# Reading a Nanobody Interface: Mutations against an ABC Transporter ATP-Binding Protein

## The starting design

The target is an ABC transporter ATP-binding protein, or possibly one domain of it. Proteins of this family use ATP to power transport across membranes. The binder is a nanobody, a single antibody domain that reaches its target mainly through three loops, CDR1, CDR2 and CDR3. Every verdict on binding below rests on computed scores of the interface, not on experiments, and the structures are modelled too. Residues are counted sequentially along each chain, not by an antibody numbering scheme.

Target sequence: MARLRASGRRASPMLEVSGLRAGYGAVEVLRGLDMQVAAGEIVAVLGANGVGKTTLNKVLSGVLRPSSGEIRFDGTRIGRATPDAIVAAGLIHVPEGRRIFPTMSVRENLELGSYRRGKPRRARNLEHVFDVFPRLRERMGQAAGTLSGGEQQMLAIGRGMMAEPRLLILDEPSLGLSPLLVEEMFTLIRRLNADGLPILLVEQNVVQSLEIASRAYILENGCFALSGSAAEVRDNPELRRAYLGM

Starting nanobody: QVQLVESGGGLVQAGGSLRLSCAASGFTSRINYMGWYRQAPGKEREFVAAIARIFDITYYADSVKGRFTISRDNAKNTVYLQMNSLKPEDTAVYYCAVVIKSVRSASERYTYWGQGTQVTVSS

In silico complex, binder last:
């Protein structure tokens, strides 16, 4: 799955997190995380609400400073970087809750995605987004608030793509979608990754995330309780009993 | 029929520069990555650099970061590797690679190789 890596000499991971601890005041939420996202991977961080997924995304996006540990993005330390600097480097977070601008058009929402990064190639990137999301092209002049919930989620991802991500963090992209739209969302994520975009997928939907990820981390109580290739994680007896009914 | 044609190799003194090219033709499927690998005598083939179709995302081996630059000409299906500050340990046969990934199956992946071009860096 990380087929851009050759034996004998390893390509640097795009994202490298070592010993990461973070929290809020005296309350520690992340308790020493180690993880990587390599070139060309979909890596899943899986867990229920309240186990630290939001805190991890806040740290990776520069909204929350870690108390200790290190984060490297393409070899550059970013643990103390501002959100603007992280975006400029190409680490792009699509937050849960869609967070579109409902009174602006679809096109206007997309163009705002290039504000910090991607502006010189905005027109090319817009055409790319429309190739991936034909429904957004059909509705480009329409106010974003009139889109269905599934269309709003696709608009949020499209806006993230306008920043020319070098790594895309998707924060619970399937939340609140019908079962059919969940399948469409995971197919879309696979398509984006097949085109060369590394993806950190932060999700509660264990089964479908493991079907598309190359590696996964199970987050419980601020720690990674289980990690490995998607196959190794899927075949773990405790996970199979808890999530797969086996 | 698919073809990958490398060019631009040669002999150069340490500290010098070379630019490799690889022209891809005959591909009917969307190319997901283009890149370069190298193989020195008696060693395994190792990754050098790659450029993804989406947003021209570039990847480099640690040993070449800051010295090599990969780029692509979409109109010509051609990938380039600009190699600066060359060192004797960069001596190898450089292979162009094209990767096509299946959208239907995450595990289906096809890698096509060129014939290689020799790069020799003298001290």
């Amino acid at each position: 799955m990380a087929r851009l890596r050759a034996s004998g000499r390893r390509a640097s991971p795009m994202l490298e997190v070592s010993g990461l601890r973070a929290g809020y005041g005296a309350v520690e939420v992340l308790r020493g995380l180690d993880m990587q996202v390599a070139a060309g991977e979909i890596v899943a961080v899986l867990g229920a609400n309240g186990v630290g997924k939001t805190t991890l995304n806040k740290v990776l996006s520069g909204v929350l400073r870690p108390s200790s540990g290190e984060i490297r993005f393409d070899g550059t330390r970013i643990g103390r970087a501002t959100p603007d600097a992280i975006v400029a480097a190409g680490l792009i977070h699509v937050p849960e809750g869609r967070r579109i601008f409902p009174t602006m058009s679809v096109r206007e929402n997309l163009e705002l995605g290039s504000y910090r990064r991607g502006k010189p190639r905005r027109a090319r990137n817009l055409e790319h987004v429309f190739d991936v999301f034909p429904r957004l092209r059909e509705r480009m002049g329409q106010a974003a608030g009139t889109l269905s919930g599934g269309e709003q989620q696709m608009l949020a991802i499209g806006r993230g793509m306008m920043a020319e991500p070098r790594l895309l963090i998707l924060d619970e992209p399937s939340l609140g979608l019908s079962p059919l739209l969940v399948e469409e969302m995971f197919t879309l994520i696979r398509r984006l990754n097949a085109d060369g975009l590394p993806i950190l997928l932060v999700e509660q939907n264990v089964v479908q995330s493991l079907e598309i990820a190359s590696r996964a981390y199970i987050l419980e109580n601020g720690c990674f309780a289980l990690s490995g290739s998607a196959a190794e994680v899927r075949d773990n007896p405790e996970l199979r009993r808890a999530y797969l009914g086996m | 029929q698919v073809q990958l044609v490398e060019s631009g190799g040669g002999l150069v003194q340490a500290g010098g520069s070379l630019r490799l090219s690889c022209a891809a033709s005959g591909f009917t499927s969307r190319i997901n990555y283009m890149g370069w690998y190298r193989q020195a005598p008696g060693k395994e083939r190792e990754f050098v650099a790659a450029i993804a179709r989406i947003f021209d995302i570039t990847y480099y081996a640690d040993s070449v970061k800051g010295r090599f630059t990969i780029s692509r000409d979409n109109a010509k299906n051609t990938v380039y590797l600009q190699m600066n500050s060359l060192k004797p340990e960069d001596t190898a046969v450089y292979y162009c690679a094209v990767v096509i990934k299946s959208v239907r199956s995450a595990s289906e992946r096809y890698t096509y190789w060129g014939q290689g071009t020799q790069v020799t860096v003298s001290s």

In the starting model, CDR2 supplies much of the interface. Binder Phe55 sits among target residues Asn125, His128, Met161, Glu164 and Pro165, while Ile54 lies against His128 and the stretch from Asp195 to Leu197. Binder Asp56 forms a salt bridge with target Arg124, and the backbone of Thr58 hydrogen-bonds to target Arg166. Tyr59 reaches target Met14, Ala39 and Pro198.

The other loops flank this patch. In CDR1, Asn32 touches target Ala194 and Tyr33 touches Leu4 and Gly196. In CDR3, Lys101 hydrogen-bonds to target Asn193. One feature looks awkward: binder Arg30 lies close to target Arg191, and both are positively charged.

Each variant below is built from the working design, the best found up to that point, and is compared with it.

## 1. Positions 56 and 59

This variant has two CDR2 mutations, serine in place of Asp56 and tryptophan in place of Tyr59. Together they are predicted to be harmful, and the working design is unchanged.

Asp56 makes the salt bridge with target Arg124. Tyr59 packs against Met14, Ala39 and Pro198, and its side chain hydrogen-bonds to the backbone of Gly196. The variant has no reliable modelled pose, so its new contacts cannot be read. A likely factor is charge: serine has none to offer Arg124. The pair does not show how much the tryptophan matters.

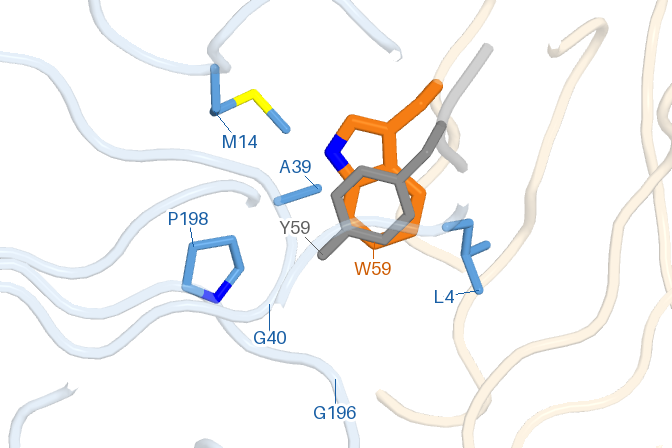
Tryptophan in place of Tyr59, near target Met14, Ala39, Gly196 and Pro198; the old side chain is gray, the new one orange and the target's residues blue. Each close-up shows one of several predicted models, with close polar atoms joined by dashes; the description keeps to bonds found in a majority of the models.

## 2. Positions 33 and 55

Here lysine replaces Tyr33 in CDR1 and threonine replaces Phe55 in CDR2. The combination is predicted to be very harmful, so neither mutation is kept.

Tyr33 rests on target Leu4 and Gly196, and Phe55 fills the space between Asn125, His128, Met161, Glu164 and Pro165. The model finds no dependable placement for the variant. Probably the small, partly polar threonine cannot replace the broad aromatic surface of phenylalanine, though lysine at position 33 may share the blame.

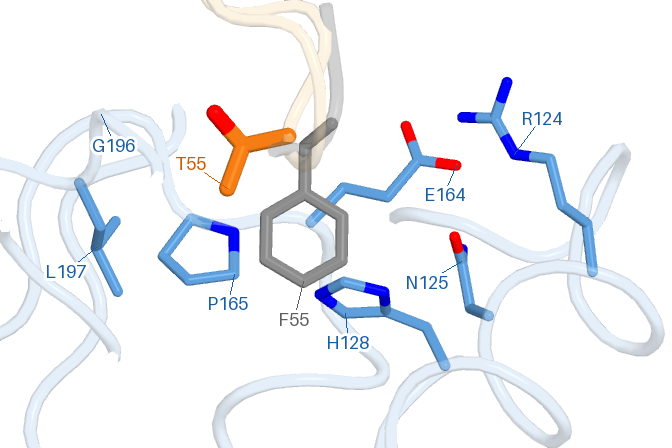
Threonine in place of Phe55, laid onto the earlier design's pose, near target Asn125, His128, Glu164 and Pro165.

## 3. Positions 33 and 59

This variant pairs isoleucine in place of Tyr33 with tryptophan in place of Tyr59. It is predicted to be helpful, and both mutations enter the working design.

Ile33 still touches target Gly196 but gives up Leu4. Trp59 keeps Ala39, while the side-chain hydrogen bond to the backbone of Gly196 disappears. Elsewhere, binder Asn32 now packs against target Asp195, and the backbone of Val103 hydrogen-bonds to Arg190. These gains may offset the losses, but the contacts do not say which mutation is responsible.

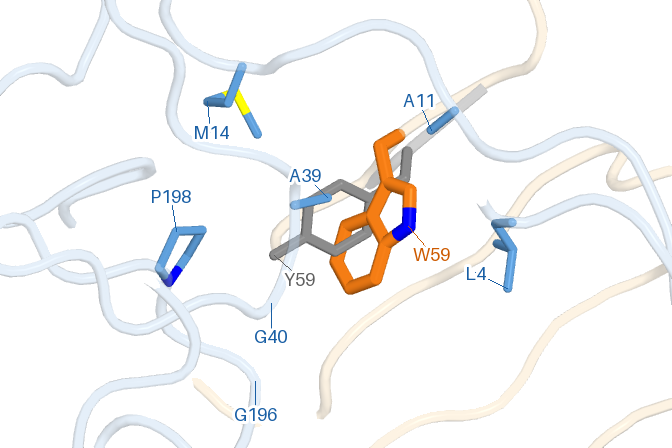
Tryptophan in place of Tyr59, near target Leu4, Met14, Ala39, Gly196 and Pro198.

## 4. Positions 53 and 57

Two conservative CDR2 mutations come next: lysine in place of Arg53 and leucine in place of Ile57. They are predicted to be harmful as a pair, and the working design stays as it is.

Position 53 has only a marginal contact with target Asp195 before and after. Position 57 rests on Arg166 and Leu197 in both models. The one clear loss is at neighboring Ala52, which no longer packs on Gly196. That may contribute, but the contacts do not fully explain the result.

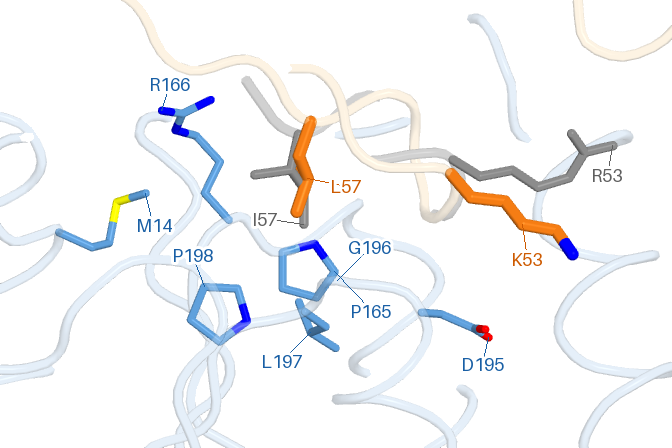
Leucine in place of Ile57 and lysine in place of Arg53, near target Arg166, Asp195, Gly196 and Leu197.

## 5. Positions 54 and 102

Valine replaces Ile54 in CDR2, and aspartate replaces Ser102 in CDR3. The prediction is again harmful, and neither change is adopted.

Val54 keeps Asp195, Gly196 and Leu197, and even adds His128 and a backbone-to-backbone hydrogen bond with Asp195. Asp102 has no lasting contact, where Ser102 had a faint one with target Arg190. Framework residue Glu46 also loses its packing on Arg9. The contacts at position 54 would not suggest a decline, so the cause remains open.

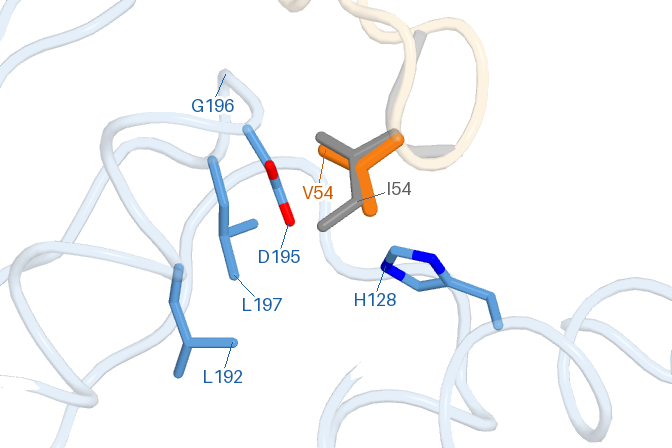
Valine in place of Ile54, near target His128, Asp195, Gly196 and Leu197.

## 6. Positions 105 and 106

Both mutations are in CDR3: asparagine in place of Ser105 and glycine in place of Ala106. This variant is predicted to be harmful and is set aside.

Position 105 stays at the edge of target Arg190 in both models. Ala106 packs on Ile212, whereas Gly106 has only a trace of that contact, plausibly because glycine lacks a side chain. The side chain of Arg109 gains a hydrogen bond to the backbone of Gly40, which evidently does not compensate in the prediction.

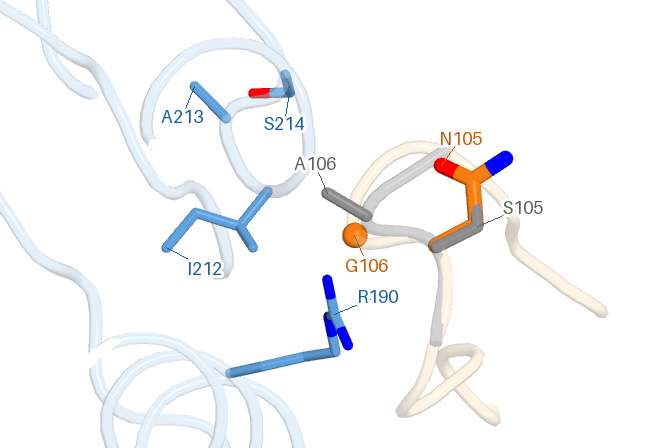
Glycine in place of Ala106 and asparagine in place of Ser105, near target Arg190, Ile212 and Ser214.

## 7. Positions 58, 105 and 106

This variant combines histidine in place of Thr58 in CDR2 with valine in place of Ser105 and glutamate in place of Ala106 in CDR3. It is predicted to be harmful, so the working design does not change.

The hydrogen bond from position 58 to target Arg166 survives, as it comes from the binder's backbone. Val105 loses the slight contact with Arg190, and Glu106 trades Ile212 for a weak touch on Ser214. The whole binder also shifts, and the backbone hydrogen bond from Val103 to Arg190 is lost. Charged glutamate probably suits the oily Ile212 less well than alanine, but the shift prevents a clean assignment.

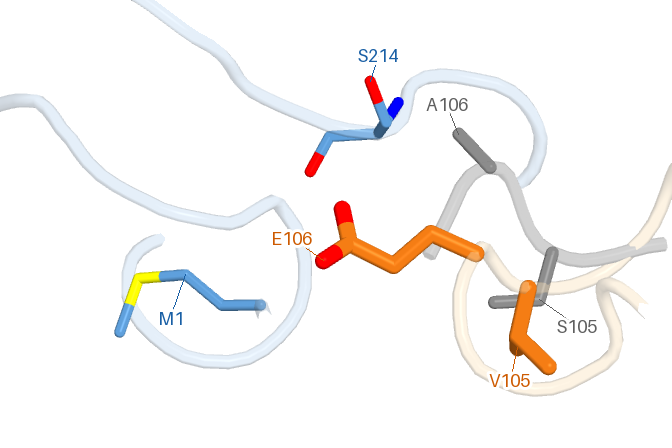
Glutamate in place of Ala106 and valine in place of Ser105, with the old binder laid onto the new pose, near target Met1 and Ser214.

## 8. Positions 52 and 54

In CDR2, histidine takes the place of Ala52 and leucine the place of Ile54. The pair is predicted to be very harmful and goes no further.

Ala52 packs on target Gly196, and Ile54 lies against Asp195, Gly196 and Leu197. No trustworthy pose emerges for the variant. Size offers one possible reason: histidine is much bulkier than the alanine it replaces beside Gly196. The separate effect of leucine is unknown.

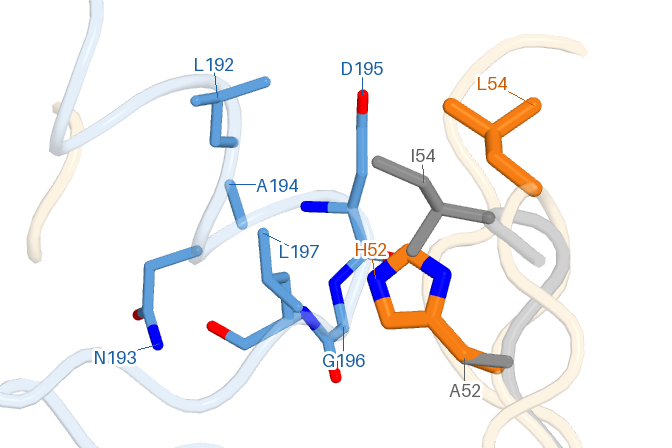
Leucine in place of Ile54 and histidine in place of Ala52, laid onto the earlier design's pose, near target Ala194, Asp195, Gly196 and Leu197.

## 9. Positions 55 and 101

Isoleucine replaces Phe55 in CDR2, and histidine replaces Lys101 in CDR3. The prediction is very harmful, and both original residues remain.

Phe55 packs against target Asn125, Met161, Glu164 and Pro165. The side chain of Lys101 hydrogen-bonds to Asn193 and to the backbone of Gly40, and it also packs on Ala194. The variant's placement is too uncertain to show what survives. Isoleucine is greasy but not aromatic, which hints that position 55 needs more than oiliness; the lysine change clouds that reading.

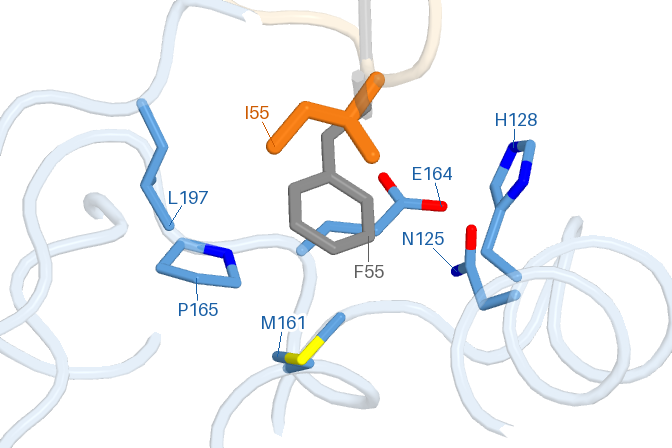
Isoleucine in place of Phe55, laid onto the earlier design's pose, near target Asn125, Met161, Glu164 and Pro165.

## 10. Positions 54 and 55

Two neighbors in CDR2 change together, with threonine in place of Ile54 and lysine in place of Phe55. This is predicted to be very harmful, and the working design is retained.

Both original side chains are hydrophobic and well packed, Ile54 on Asp195, Gly196 and Leu197 and Phe55 on Asn125, Met161, Glu164 and Pro165. The variant cannot be placed with confidence. Replacing two hydrophobic side chains with polar ones likely weakens the center of the interface, though the two effects cannot be separated.

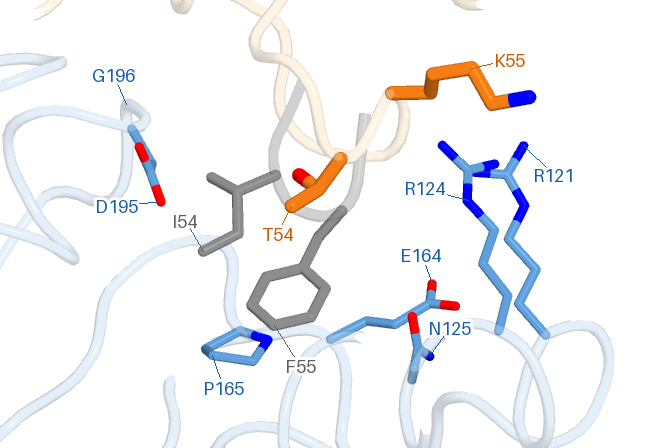
Threonine in place of Ile54 and lysine in place of Phe55, laid onto the earlier design's pose, near target Asn125, Glu164, Pro165, Asp195 and Gly196.

## 11. Positions 104, 105 and 106

This CDR3 variant carries isoleucine in place of Arg104, glycine in place of Ser105 and arginine in place of Ala106. It is predicted to be harmful, and none of the three is kept.

The backbone hydrogen bond from position 104 to target Arg190 vanishes, though Gly105 forms one of its own. Arg106 leaves Ile212 and only grazes Arg190, where two positive charges would be expected to repel. Lys101 also loses its hydrogen bond to the backbone of Gly40. Trp59 gains Pro198, but the loop as a whole appears less well anchored.

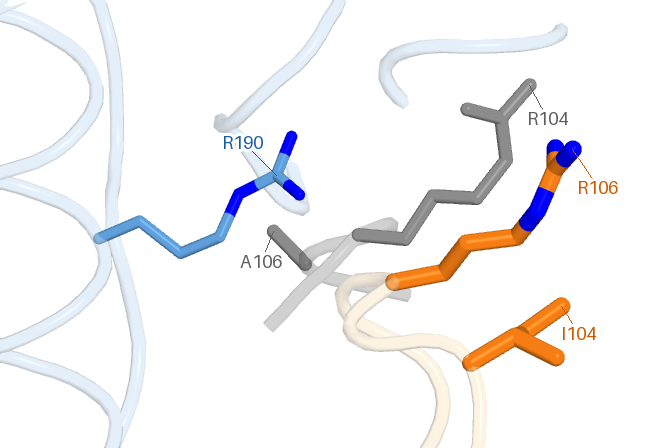
Arginine in place of Ala106 and isoleucine in place of Arg104, with the old binder laid onto the new pose, near target Arg190.

## 12. Positions 32 and 105

Serine replaces Asn32 in CDR1, and arginine replaces Ser105 in CDR3. Together they are predicted to be very helpful, and both join the working design.

Asn32 packs on target Asp195; the side chain of Ser32 instead hydrogen-bonds to the backbone of Ala194 and Gly196. Nearby, binder Arg30 now forms a salt bridge with Asp195, and Arg53 packs on that residue and shares a backbone-to-backbone hydrogen bond with it. Position 105 still has only a slight contact with Arg190. The new contacts cluster around Ser32, perhaps because a smaller side chain leaves more room there, but no variant tests either mutation alone.

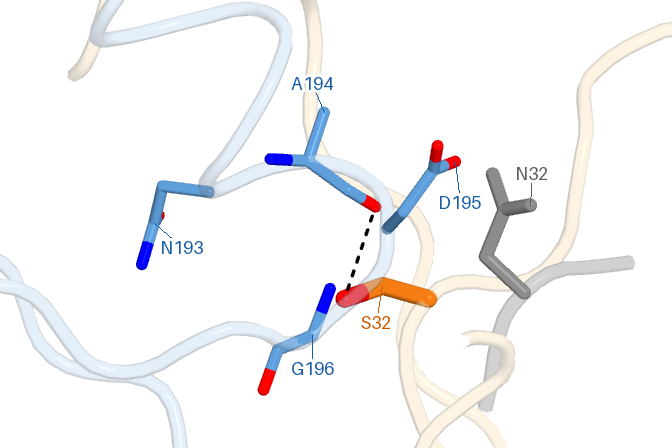
Serine in place of Asn32, near target Asn193, Ala194, Asp195 and Gly196.

## 13. Positions 59, 109 and 110

This variant puts tyrosine in place of Trp59 in CDR2, glutamate in place of Arg109 and glycine in place of Tyr110, the last two in CDR3. It is predicted to be helpful, and all three mutations are carried forward.

Tyr59, the residue of the starting design, keeps Met14 and Ala39 but not Pro198. Arg109 had been close to target Arg3, a pairing of like charges; Glu109 makes no lasting contact, and position 110 has none before or after. Val103 gains packing on Arg190, while Ala106 loses Ile212. Relief of the repulsion at Arg3 is a reasonable partial explanation.

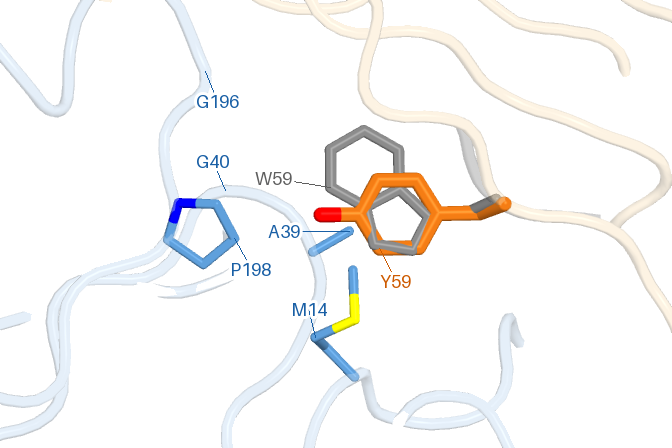
Tyrosine in place of Trp59, near target Met14, Ala39, Gly196 and Pro198.

## 14. Positions 32, 56 and 59

Aspartate replaces Ser32 in CDR1, while glutamine replaces Asp56 and phenylalanine replaces Tyr59 in CDR2. The result is predicted to be very harmful, and the working design stands.

Asp32 gives up the hydrogen bonds to the backbone of Ala194 and Gly196 and sits near target Asp195, which carries the same negative charge. Gln56 loses the salt bridge with Arg124. Phe59 actually touches more, adding Leu4 and Pro198. Charge is the likeliest theme, with one repulsion introduced and one attraction removed.

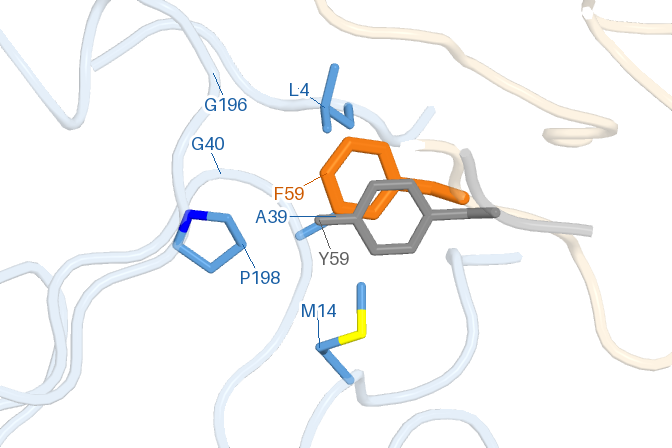
Phenylalanine in place of Tyr59, near target Leu4, Met14, Ala39 and Pro198.

## 15. Positions 53 and 105

Tryptophan takes the place of Arg53 in CDR2, and proline that of Arg105 in CDR3. The pair is predicted to be harmless, with no real change either way, so the working design keeps its arginines.

Trp53 loses the backbone-to-backbone hydrogen bond with Asp195 but packs on both His128 and Asp195. Position 105 has no steady contact in either model. Phe47 and Val103 lose contacts elsewhere. Tryptophan's large aromatic surface may make up for what is lost.

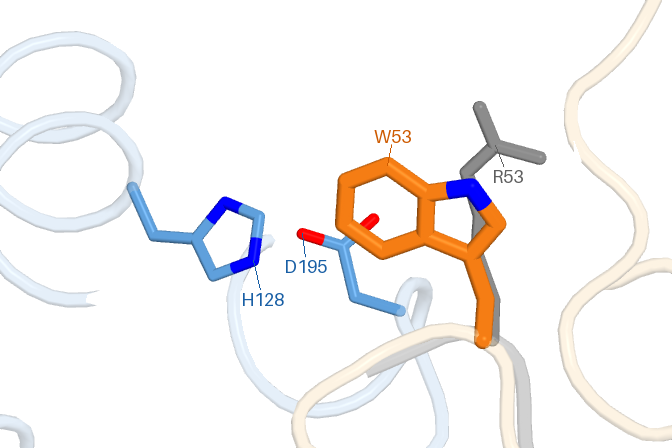
Tryptophan in place of Arg53, near target His128 and Asp195.

## 16. Positions 32, 53 and 54

Proline replaces Ser32 in CDR1, with tyrosine in place of Arg53 and leucine in place of Ile54 in CDR2. This variant is predicted to be very harmful and is not adopted.

Pro32 packs on Asp195, but its side chain cannot hydrogen-bond to the backbone of Ala194 and Gly196 as serine's does. Tyr53 reaches His128 and loses Asp195. Leu54 keeps all of isoleucine's contacts, so the contact changes lie mainly at 32 and 53. The lost polar contacts probably matter, in proportions that remain unknown.

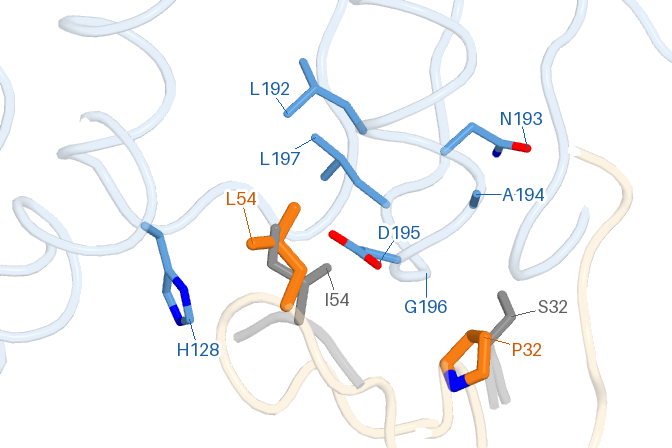
Leucine in place of Ile54 and proline in place of Ser32, near target His128, Ala194, Asp195, Gly196 and Leu197.

## 17. Positions 54, 55 and 101

Glutamine replaces Ile54, valine replaces Phe55 and leucine replaces Lys101. The prediction is very harmful, and the working design is left alone.

Gln54 retains only Asp195. Val55 abandons the whole site around Asn125, His128, Met161, Glu164 and Pro165, and touches Asp195 and Gly196 instead. Leu101 packs on Met1, Gly40, Asn193 and Ala194 but cannot make lysine's side-chain hydrogen bonds. Asp56 gains a salt bridge with Arg121, which does not rescue the prediction. The smaller valine probably cannot span phenylalanine's site.

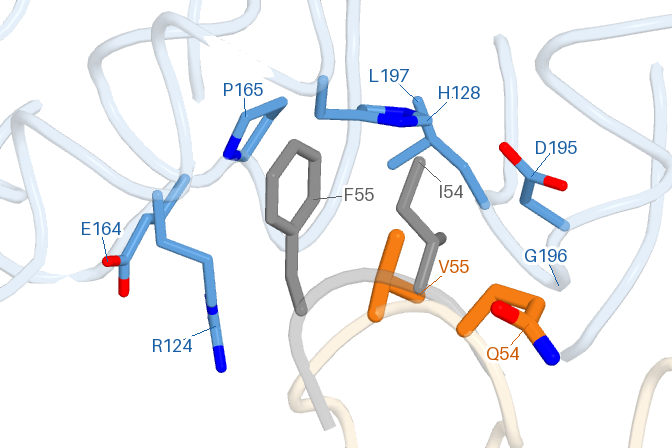
Valine in place of Phe55 and glutamine in place of Ile54, near target His128, Glu164, Pro165, Asp195, Gly196 and Leu197.

## The final design

The best design is the one reached with variant 13. It differs from the start by Ser32, Ile33, Arg105, Glu109 and Gly110, and is predicted to be a far better binder, with a confidently modelled interface.

Final nanobody: QVQLVESGGGLVQAGGSLRLSCAASGFTSRISIMGWYRQAPGKEREFVAAIARIFDITYYADSVKGRFTISRDNAKNTVYLQMNSLKPEDTAVYYCAVVIKSVRRASEEGTYWGQGTQVTVSS

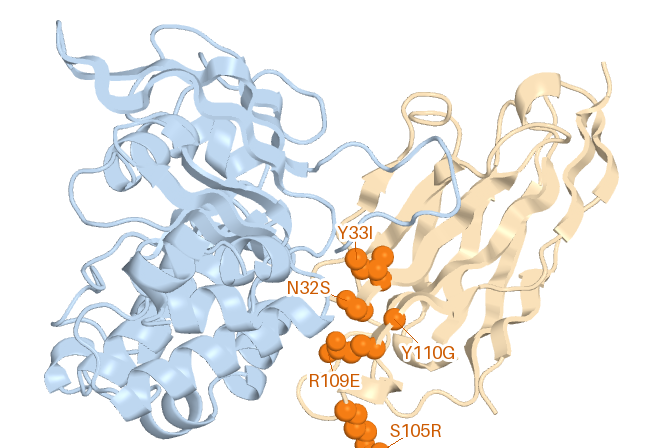
The whole final complex, with the target pale blue, the binder pale orange and the side chains that differ from the start shown as orange spheres.

## What this target wants from a binder

The predictions favor a hydrophobic center in CDR2. Position 55 calls for a large aromatic: threonine, isoleucine, lysine and valine all accompany very harmful outcomes, though always beside other mutations. Position 54 favors isoleucine. Polar replacements fare very badly there, and even valine and leucine appear only in losing combinations. Small alanine at 52 seems to suit the space beside target Gly196.

Around that center, the predictions favor matched polarity and charge. An acid at 56 can pair with target Arg124, and both variants without it decline. Serine at 32 can bond to the target backbone at Ala194 and Gly196, whereas aspartate risks repulsion from target Asp195. Arg30 can pair with that same Asp195. Lysine at 101 is favored for its hydrogen bonds, although both replacements were tested alongside a change at Phe55.

Some positions are more tolerant or less clear. At 53, arginine and tryptophan look equivalent in the one direct comparison. At 59, both tyrosine and tryptophan occur in improved designs, so neither has a proven edge. At 106, alanine outlasts glycine, glutamate and arginine, always in combination.

What to avoid follows from this: small or polar side chains in the Phe55 site, bulk beside Gly196, negative charge near Asp195, and extra positive charge facing the arginines at target positions 3 and 190. Arg105 is a caution on that last point, since it arrived in a much improved design despite lying near Arg190. These are predicted preferences, and testing the mutations singly would be the way to sharpen them.